# Fitting a nanobody to the helical face of an Hpt domain

The nanobody covers a patch of helices on its target, an Hpt domain-containing protein from Gammaproteobacteria. Leucines and isoleucines make up much of this surface, alongside acidic side chains and a more polar stretch bearing histidine, serine and asparagine. The structures are computed, and every effect described comes from a prediction model's assessment of the interface, not from measurement.

Target sequence: MSQSVDTDNLEMLKEVIGDDLIEILQAYLDTTPAIMMKIQSSLNMGDAASVQLNAHTLKGSSANIGATLLPDLSAQLESLAKAGDLSTQAESIYSSIIQEDRNVSLFLKTYIQQF

Starting nanobody: QVQLQESGGGLVQAGGSLRLSCAASGGTRRILIMAWFRQAPGKAREFAAGINIIFGSTDYEDSVKGRFTISRDNAKNTMYLQMNSLKPEDTAVYYCAAIKIGGPLGFHDPDDYDYWGKGTQVTVSS

Predicted starting complex, target first:
Amino acid sequence: MSQSVDTDNLEMLKEVIGDDLIEILQAYLDTTPAIMMKIQSSLNMGDAASVQLNAHTLKGSSANIGATLLPDLSAQLESLAKAGDLSTQAESIYSSIIQEDRNVSLFLKTYIQQF
Amino acid sequence: QVQLQESGGGLVQAGGSLRLSCAASGGTRRILIMAWFRQAPGKAREFAAGINIIFGSTDYEDSVKGRFTISRDNAKNTMYLQMNSLKPEDTAVYYCAAIKIGGPLGFHDPDDYDYWGKGTQVTVSS
């Protein structure tokens, strides 16, 4: 069982808002790849301001759908970028973000199909 | 159509507190995110604080973090902004805004917001 998304809260929300939950989760799935591409390209260019901005965006968007680890990882990258630190530590955190993004996306795709 | 009405603005001395309210009416079951933006004279409108109505997550601009608290009363379709330790640089028109379900999930971009209130003036004297 994945701890990447708060499953208990999603089940409670499903009972309250029904199919509107699908629209919210699908919007996350539709928009997150662009955010991930921006972080990658900004890291490649050494653009700390852009890394900070896009990491902040990922922190907020993933928190909004109930992700657990991804907002924390995004906050760590945001902090390093704010300090101008795009070194090995920032790349290591970004590797973890890539893996956790896959975990969240896979969970959400499966969750939507079970409606 | 969702309508947003702010209240609670006014004049307060530095160090003081105010509580802003935003009452939502209309199709409020379709609201995903509510937020406060502020616009100081001669400056662009900027994000201050936001809350996801569905998941309960919050975000704050760095300059207000620890001093401002956003909350919602589930029974009243009303969002609040508790503003403590106010500074003269907090002087601005404060706008309530909302994003509908299916819209963008970020808090910070005013162009993502579907509905806007008319604003309430907050003035913090030295």

Numbering runs sequentially along each chain, without an antibody scheme. Of the nanobody's binding loops, CDR1 meets the target's acidic Asp20 and Glu23, CDR2 covers the hydrophobic surface around Leu13, and CDR3 lies against Ile24, Tyr28 and Asn64. Below, replaced residues always belong to the binder, and the residues they touch belong to the target.

## Ile53→Val/Leu105→Gly

Ile53 in CDR2 has no consistent partner, while Leu105 in CDR3 rests against Tyr28, Ser61 and Asn64 and hydrogen-bonds to Asn64 through its backbone. With both shortened, the variant is predicted to bind more weakly than the starting design. It cannot be placed reliably on the target, so blaming the lost leucine packing is only an inference.

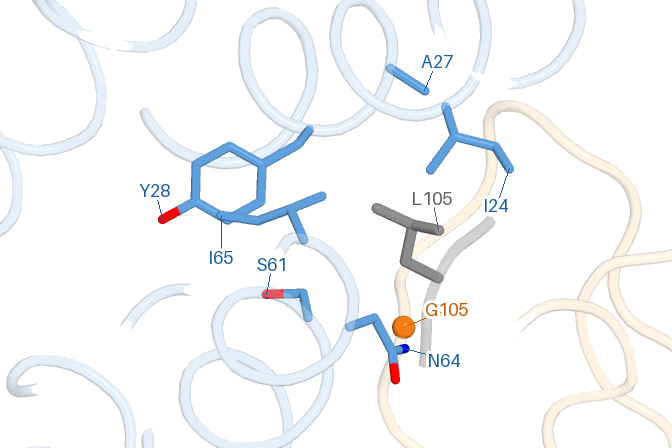
Leu105→Gly, with the old side chain gray, the new residue orange, and target residues including Tyr28, Ser61 and Asn64 blue. The close-ups each come from a single predicted structure, whose polar contacts are dashed; the description keeps to bonds found in a majority of the models.

## Ile101→Leu/Leu105→Phe

Here Leu105 becomes aromatic, and Ile101, which lies against Asp20 and Ile24, changes its branching. Predicted affinity is lower. Leu101 keeps the same partners and Phe105 also reaches Ile24, Ala27 and Ile65, but the target's Asn64 loses its hydrogen bonds to the binder's Asn52 and to the backbone at 105. Broader packing may not repay the loss of those polar contacts.

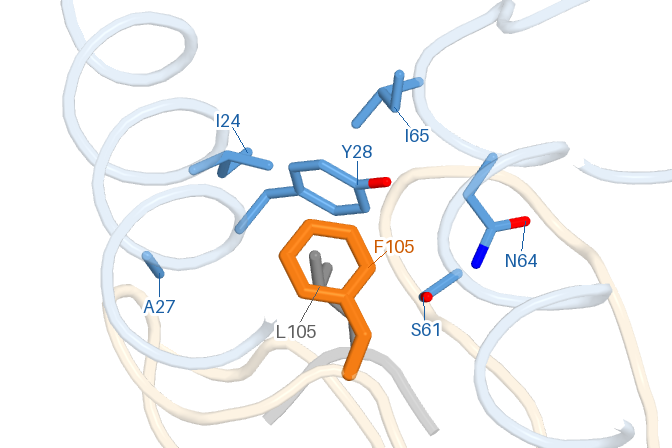
Leu105→Phe among target Ile24, Ala27, Tyr28, Ser61, Asn64 and Ile65.

## Ile101→Leu/His108→Pro

The same replacement at 101 now accompanies a proline in place of His108, a CDR3 residue that only grazes His56. This pair is predicted to bind worse. Leu101 keeps Ile24 but leaves Asp20, Pro108 finds no lasting partner, and the binder's Asn52 loses part of its hold on Asn64. Proline may distort the loop, though the leucine could equally be responsible.

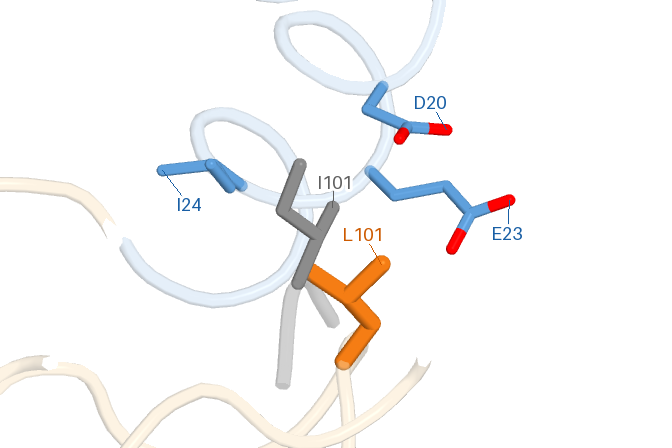
Ile101→Leu beside target Asp20, Glu23 and Ile24.

## Phe55→Val

Phe55 in CDR2 nestles among Leu10, Leu13, Asn64, Ile65 and Gly66. With valine there, predicted affinity is much lower, and no dependable binding arrangement emerges. Valine is hydrophobic too, but is probably too short to span the helices as the ring does.

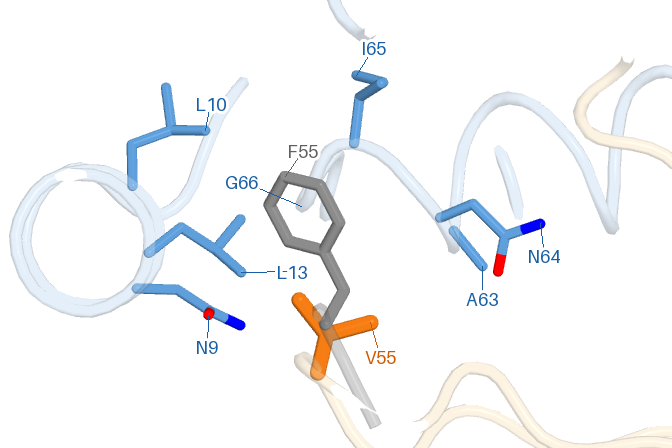
Phe55→Val with target Leu10, Leu13, Asn64, Ile65 and their neighbours.

## Ser57→Pro

Ser57, also in CDR2, touches Ala63 and hydrogen-bonds to Asn64. The proline variant is predicted to bind more tightly and becomes the best design so far. Pro57 gives up the hydrogen bond but stays against Ala63, and the binder's Phe55 now also reaches Leu21 and Ile24. Proline restricts the backbone, which may hold the loop in a shape that seats the phenyl ring more deeply.

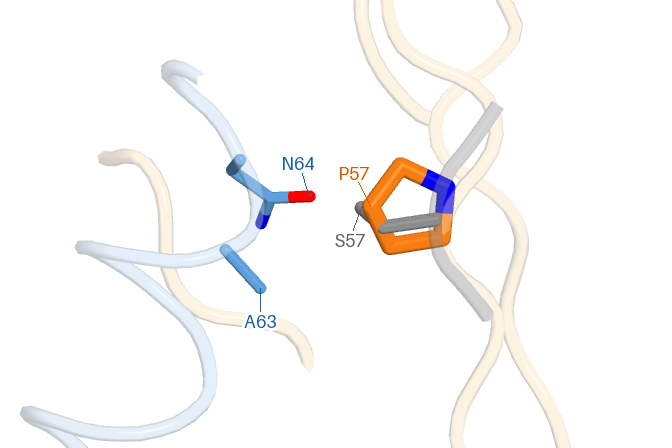
Ser57→Pro next to target Ala63 and Asn64.

## Phe55→Trp/Phe107→Asn

With Pro57 carried forward, this variant enlarges Phe55 in its hydrophobic pocket and puts a polar residue in place of CDR3's Phe107, which leans on Asn64. It is predicted to bind far worse. Trp55 picks up Asn9 but loses Leu10, Leu21, Ile24 and Gly66, while Asn107 makes no persistent contact. The indole may be too bulky for the pocket, although the cost cannot be assigned to either replacement alone.

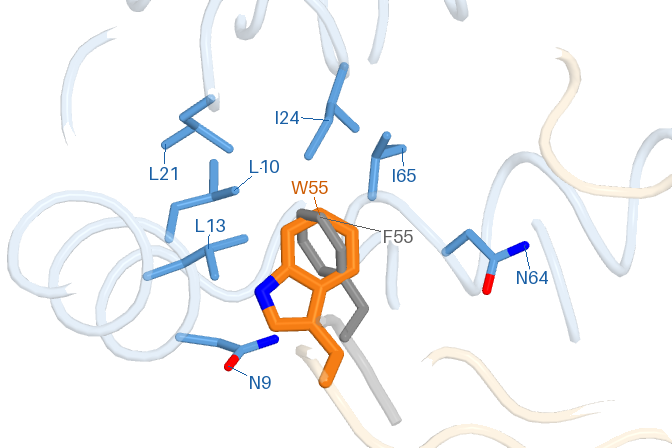
Phe55→Trp amid target residues including Asn9, Leu10, Leu13, Leu21 and Ile24.

## Leu32→Met/Asp59→Leu

Leu32 in CDR1 contacts Ile24, and Asp59 in CDR2 hydrogen-bonds to His56. Replacing both leaves predicted affinity far lower. The modelled complex is too uncertain to read contacts from. A leucine side chain cannot make aspartate's hydrogen bond, which is a plausible cause, but the methionine may contribute.

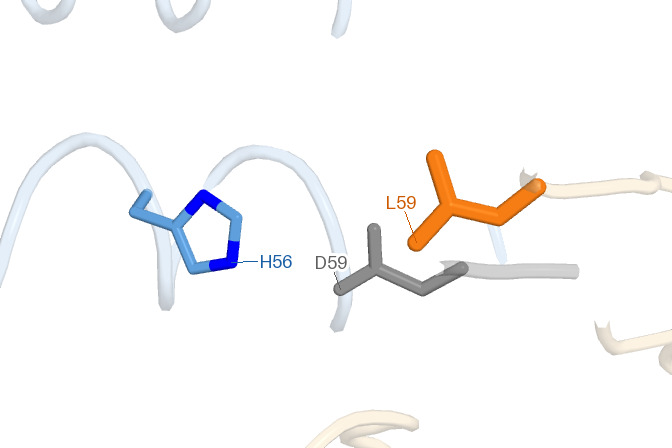
Asp59→Leu opposite target His56.

## Gly102→Leu

Gly102 in CDR3 just brushes Glu23 and Ala27. Given a leucine here, the nanobody is predicted to bind much more weakly, and its position on the target becomes uncertain. There may be no room for a side chain, or the loop may need backbone angles that only glycine adopts easily.

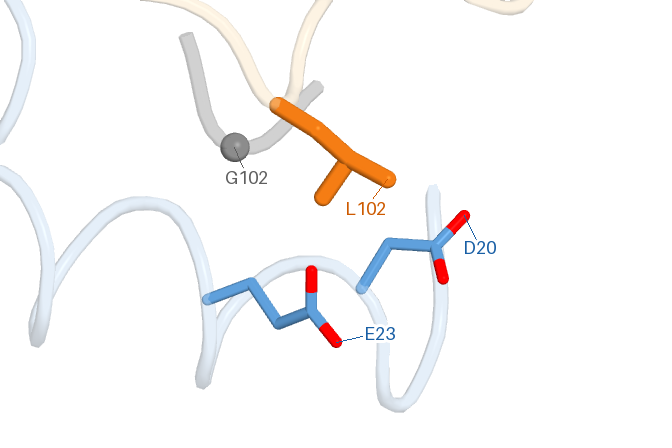
Gly102→Leu near target Asp20 and Glu23.

## Leu105→Gly

This time the side chain lying against Tyr28, Ser61 and Asn64 is removed on its own, from the Pro57 design. Predicted affinity is much lower. Gly105 retains the backbone hydrogen bond to Asn64 but none of the packing, and the binder's Phe55 and Phe107 lose Gly66 and Asn64, respectively. The leucine thus seems both to fill space and to steady neighbouring contacts.

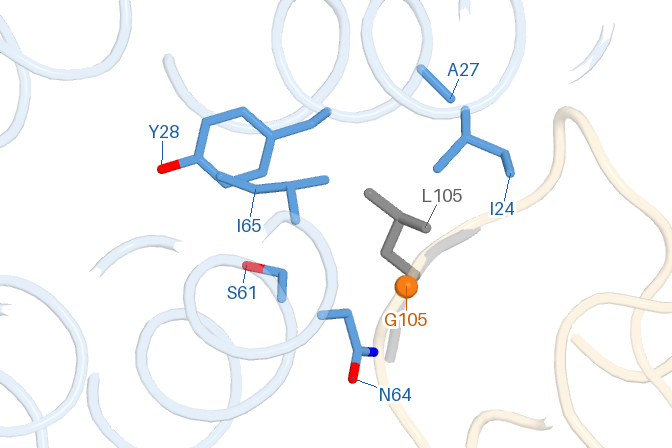
Leu105→Gly with target Tyr28, Ser61, Asn64 and surrounding residues.

## Gly102→Lys

Lysine puts a positive charge where glycine skims Ala27 and the acidic Glu23. The variant is predicted to bind far worse. No trustworthy model of the complex results, so there is no evidence of a salt bridge. Since leucine and lysine fare alike, the likelier problem is space or backbone geometry, whatever the side chain's chemistry.

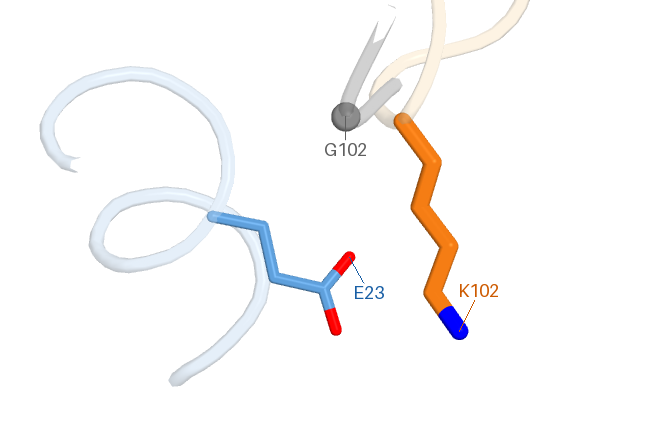
Gly102→Lys beside target Glu23.

## Phe55→Gln/Pro57→His

Polar residues replace both the pocket-filling Phe55 and Pro57, which rests on Ala63. The result is predicted to bind more weakly than the best design so far. His57 still meets Ala63, but Gln55 holds only Leu13. New contacts from the binder's His108 to Leu53 and Thr57 apparently cannot make up for a poorly filled pocket and perhaps a looser loop.

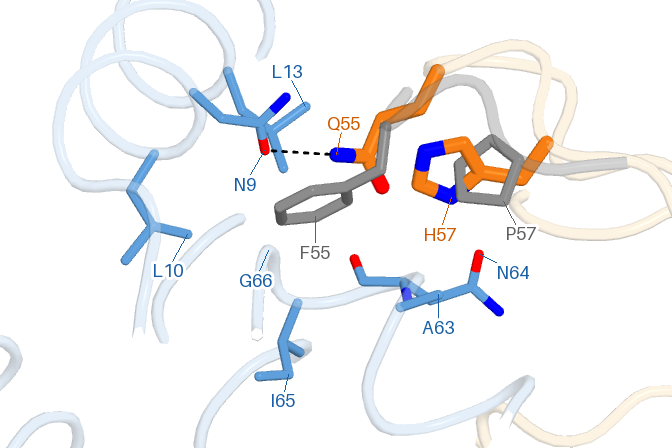
Phe55→Gln/Pro57→His with target residues including Leu10, Leu13, Ala63 and Asn64.

## Leu32→Asn/His108→Phe

Leu32 sits against Ile24, whereas His108 has no regular partner in the Pro57 design. Predicted affinity is much higher with this pair, and both replacements join Pro57 in the best design so far. Yet Asn32 only skims Ile24, and Phe108 hardly reaches His56. These contacts do not explain the gain, and neither replacement can be credited alone.

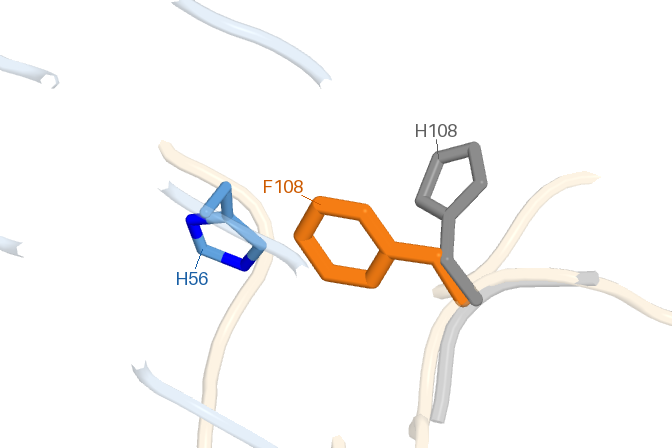
His108→Phe alongside target His56.

## Phe55→Ile/Phe108→Asp

Isoleucine replaces the ring in the hydrophobic pocket, and aspartate replaces the new phenylalanine at the edge of His56. This variant is predicted to bind much more weakly. Asp108 does hydrogen-bond to His56, but Ile55 reaches only Asn9, Leu13 and Ile65. As with valine, a branched aliphatic side chain probably underfills the pocket, and the charge at 108 may add a cost.

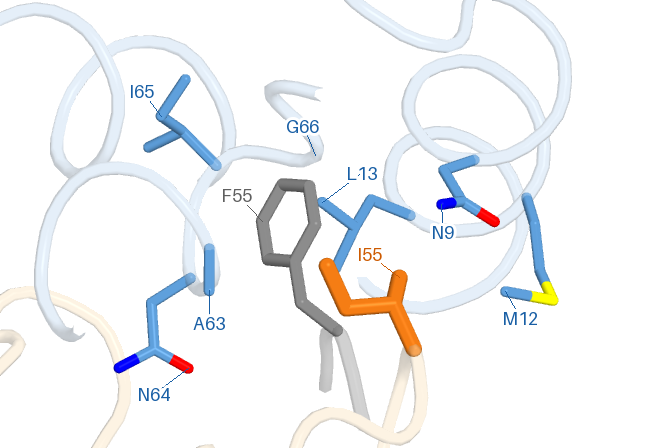
Phe55→Ile among target residues including Asn9, Met12, Leu13 and Ile65.

## Ile99→Thr/Asp109→Asn

Neither Ile99 nor Asp109, both in CDR3, is in sustained contact with the target. The variant is predicted to bind better, and both replacements are kept. The new residues also stay off the target, but the binder's Leu105 gains Ile24 and its Phe107 gains Gly60. That suggests an indirect effect on how the loop sits, from either replacement or both.

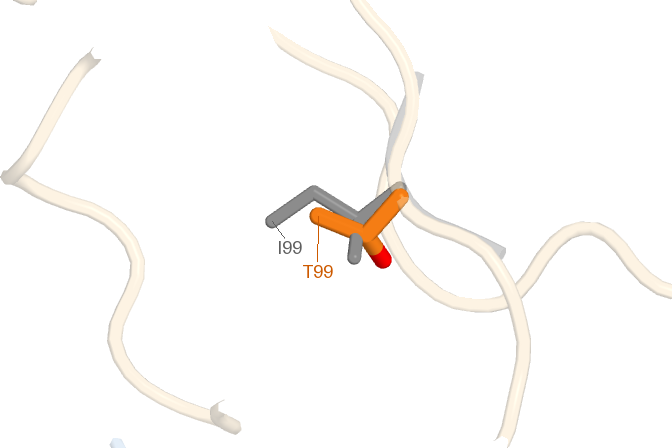
Ile99→Thr, with no target residue near enough to be drawn.

## Arg30→Tyr/Asp59→Val

Arg30 in CDR1 lies against Asp20 and forms salt bridges with it and Glu23, while Asp59 hydrogen-bonds to His56. With both charges removed, predicted affinity is far lower, and the nanobody has no well-defined placement. Neither new side chain can reproduce the old charged or polar pairing, which likely matters, though their shares cannot be separated.

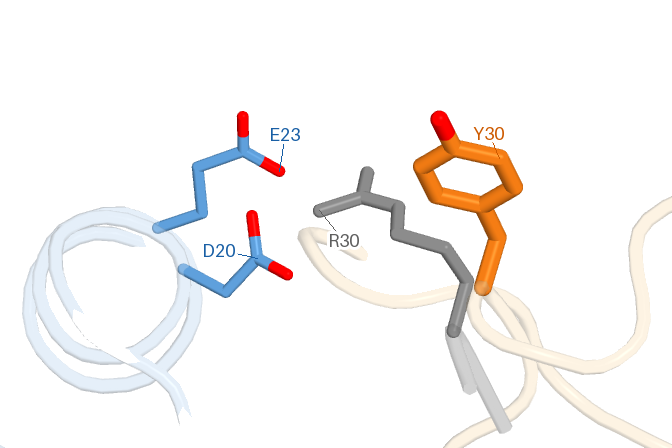
Arg30→Tyr facing target Asp20 and Glu23.

## Leu32→Asn/Ser57→Pro/Ile99→Thr/His108→Phe/Asp109→Asn

The best design overall carries these five replacements and is predicted to bind far more tightly than the starting nanobody.

Final sequence: QVQLQESGGGLVQAGGSLRLSCAASGGTRRINIMAWFRQAPGKAREFAAGINIIFGPTDYEDSVKGRFTISRDNAKNTMYLQMNSLKPEDTAVYYCAATKIGGPLGFFNPDDYDYWGKGTQVTVSS

Its interface is modelled with confidence, and here the binder's Phe108 lies against Leu53 and His56. In the framework, Asp62 keeps its salt bridge to the target's Lys82, while Lys65 sits near the target's Lys59, a possible repulsion that no variant tests.

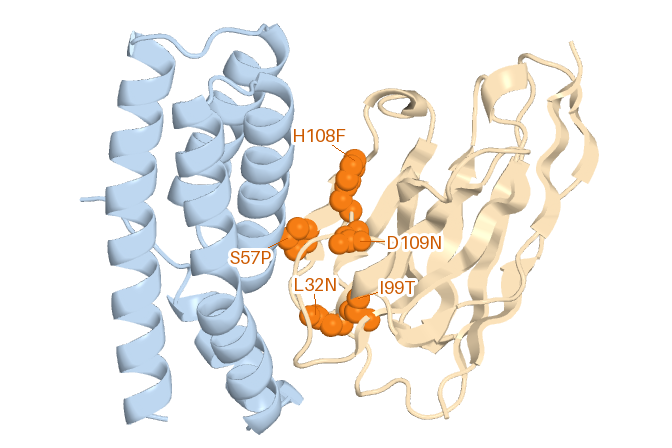
The whole final complex, with the target pale blue, the binder pale orange, and side chains that differ from the start as orange spheres.

## What this target wants from a binder

The predictions favor a hydrophobic centre with closely fitted side chains. Binder position 55 suits phenylalanine, reaching the target's Leu10, Leu13, Leu21, Ile24 and Ile65. Every variant with something smaller, larger or more polar there is predicted to bind worse, although only valine is tested alone. Position 105 suits leucine, which packs against Tyr28 while its backbone bonds to Asn64, a target residue also held by the binder's Asn52 and Phe107.

Around that centre, the favored designs keep Arg30 facing the target's acidic residues and Asp59 paired with His56, though the evidence for each comes from double replacements. Loop shape appears to count as well, with proline preferred at 57 and glycine at 102. Asn32 with Phe108, and Thr99 with Asn109, are supported only as pairs. The predictions argue against trimming the side chains at 55 or 105, adding bulk at 102, or trading the charged contacts at the rim for hydrophobic residues.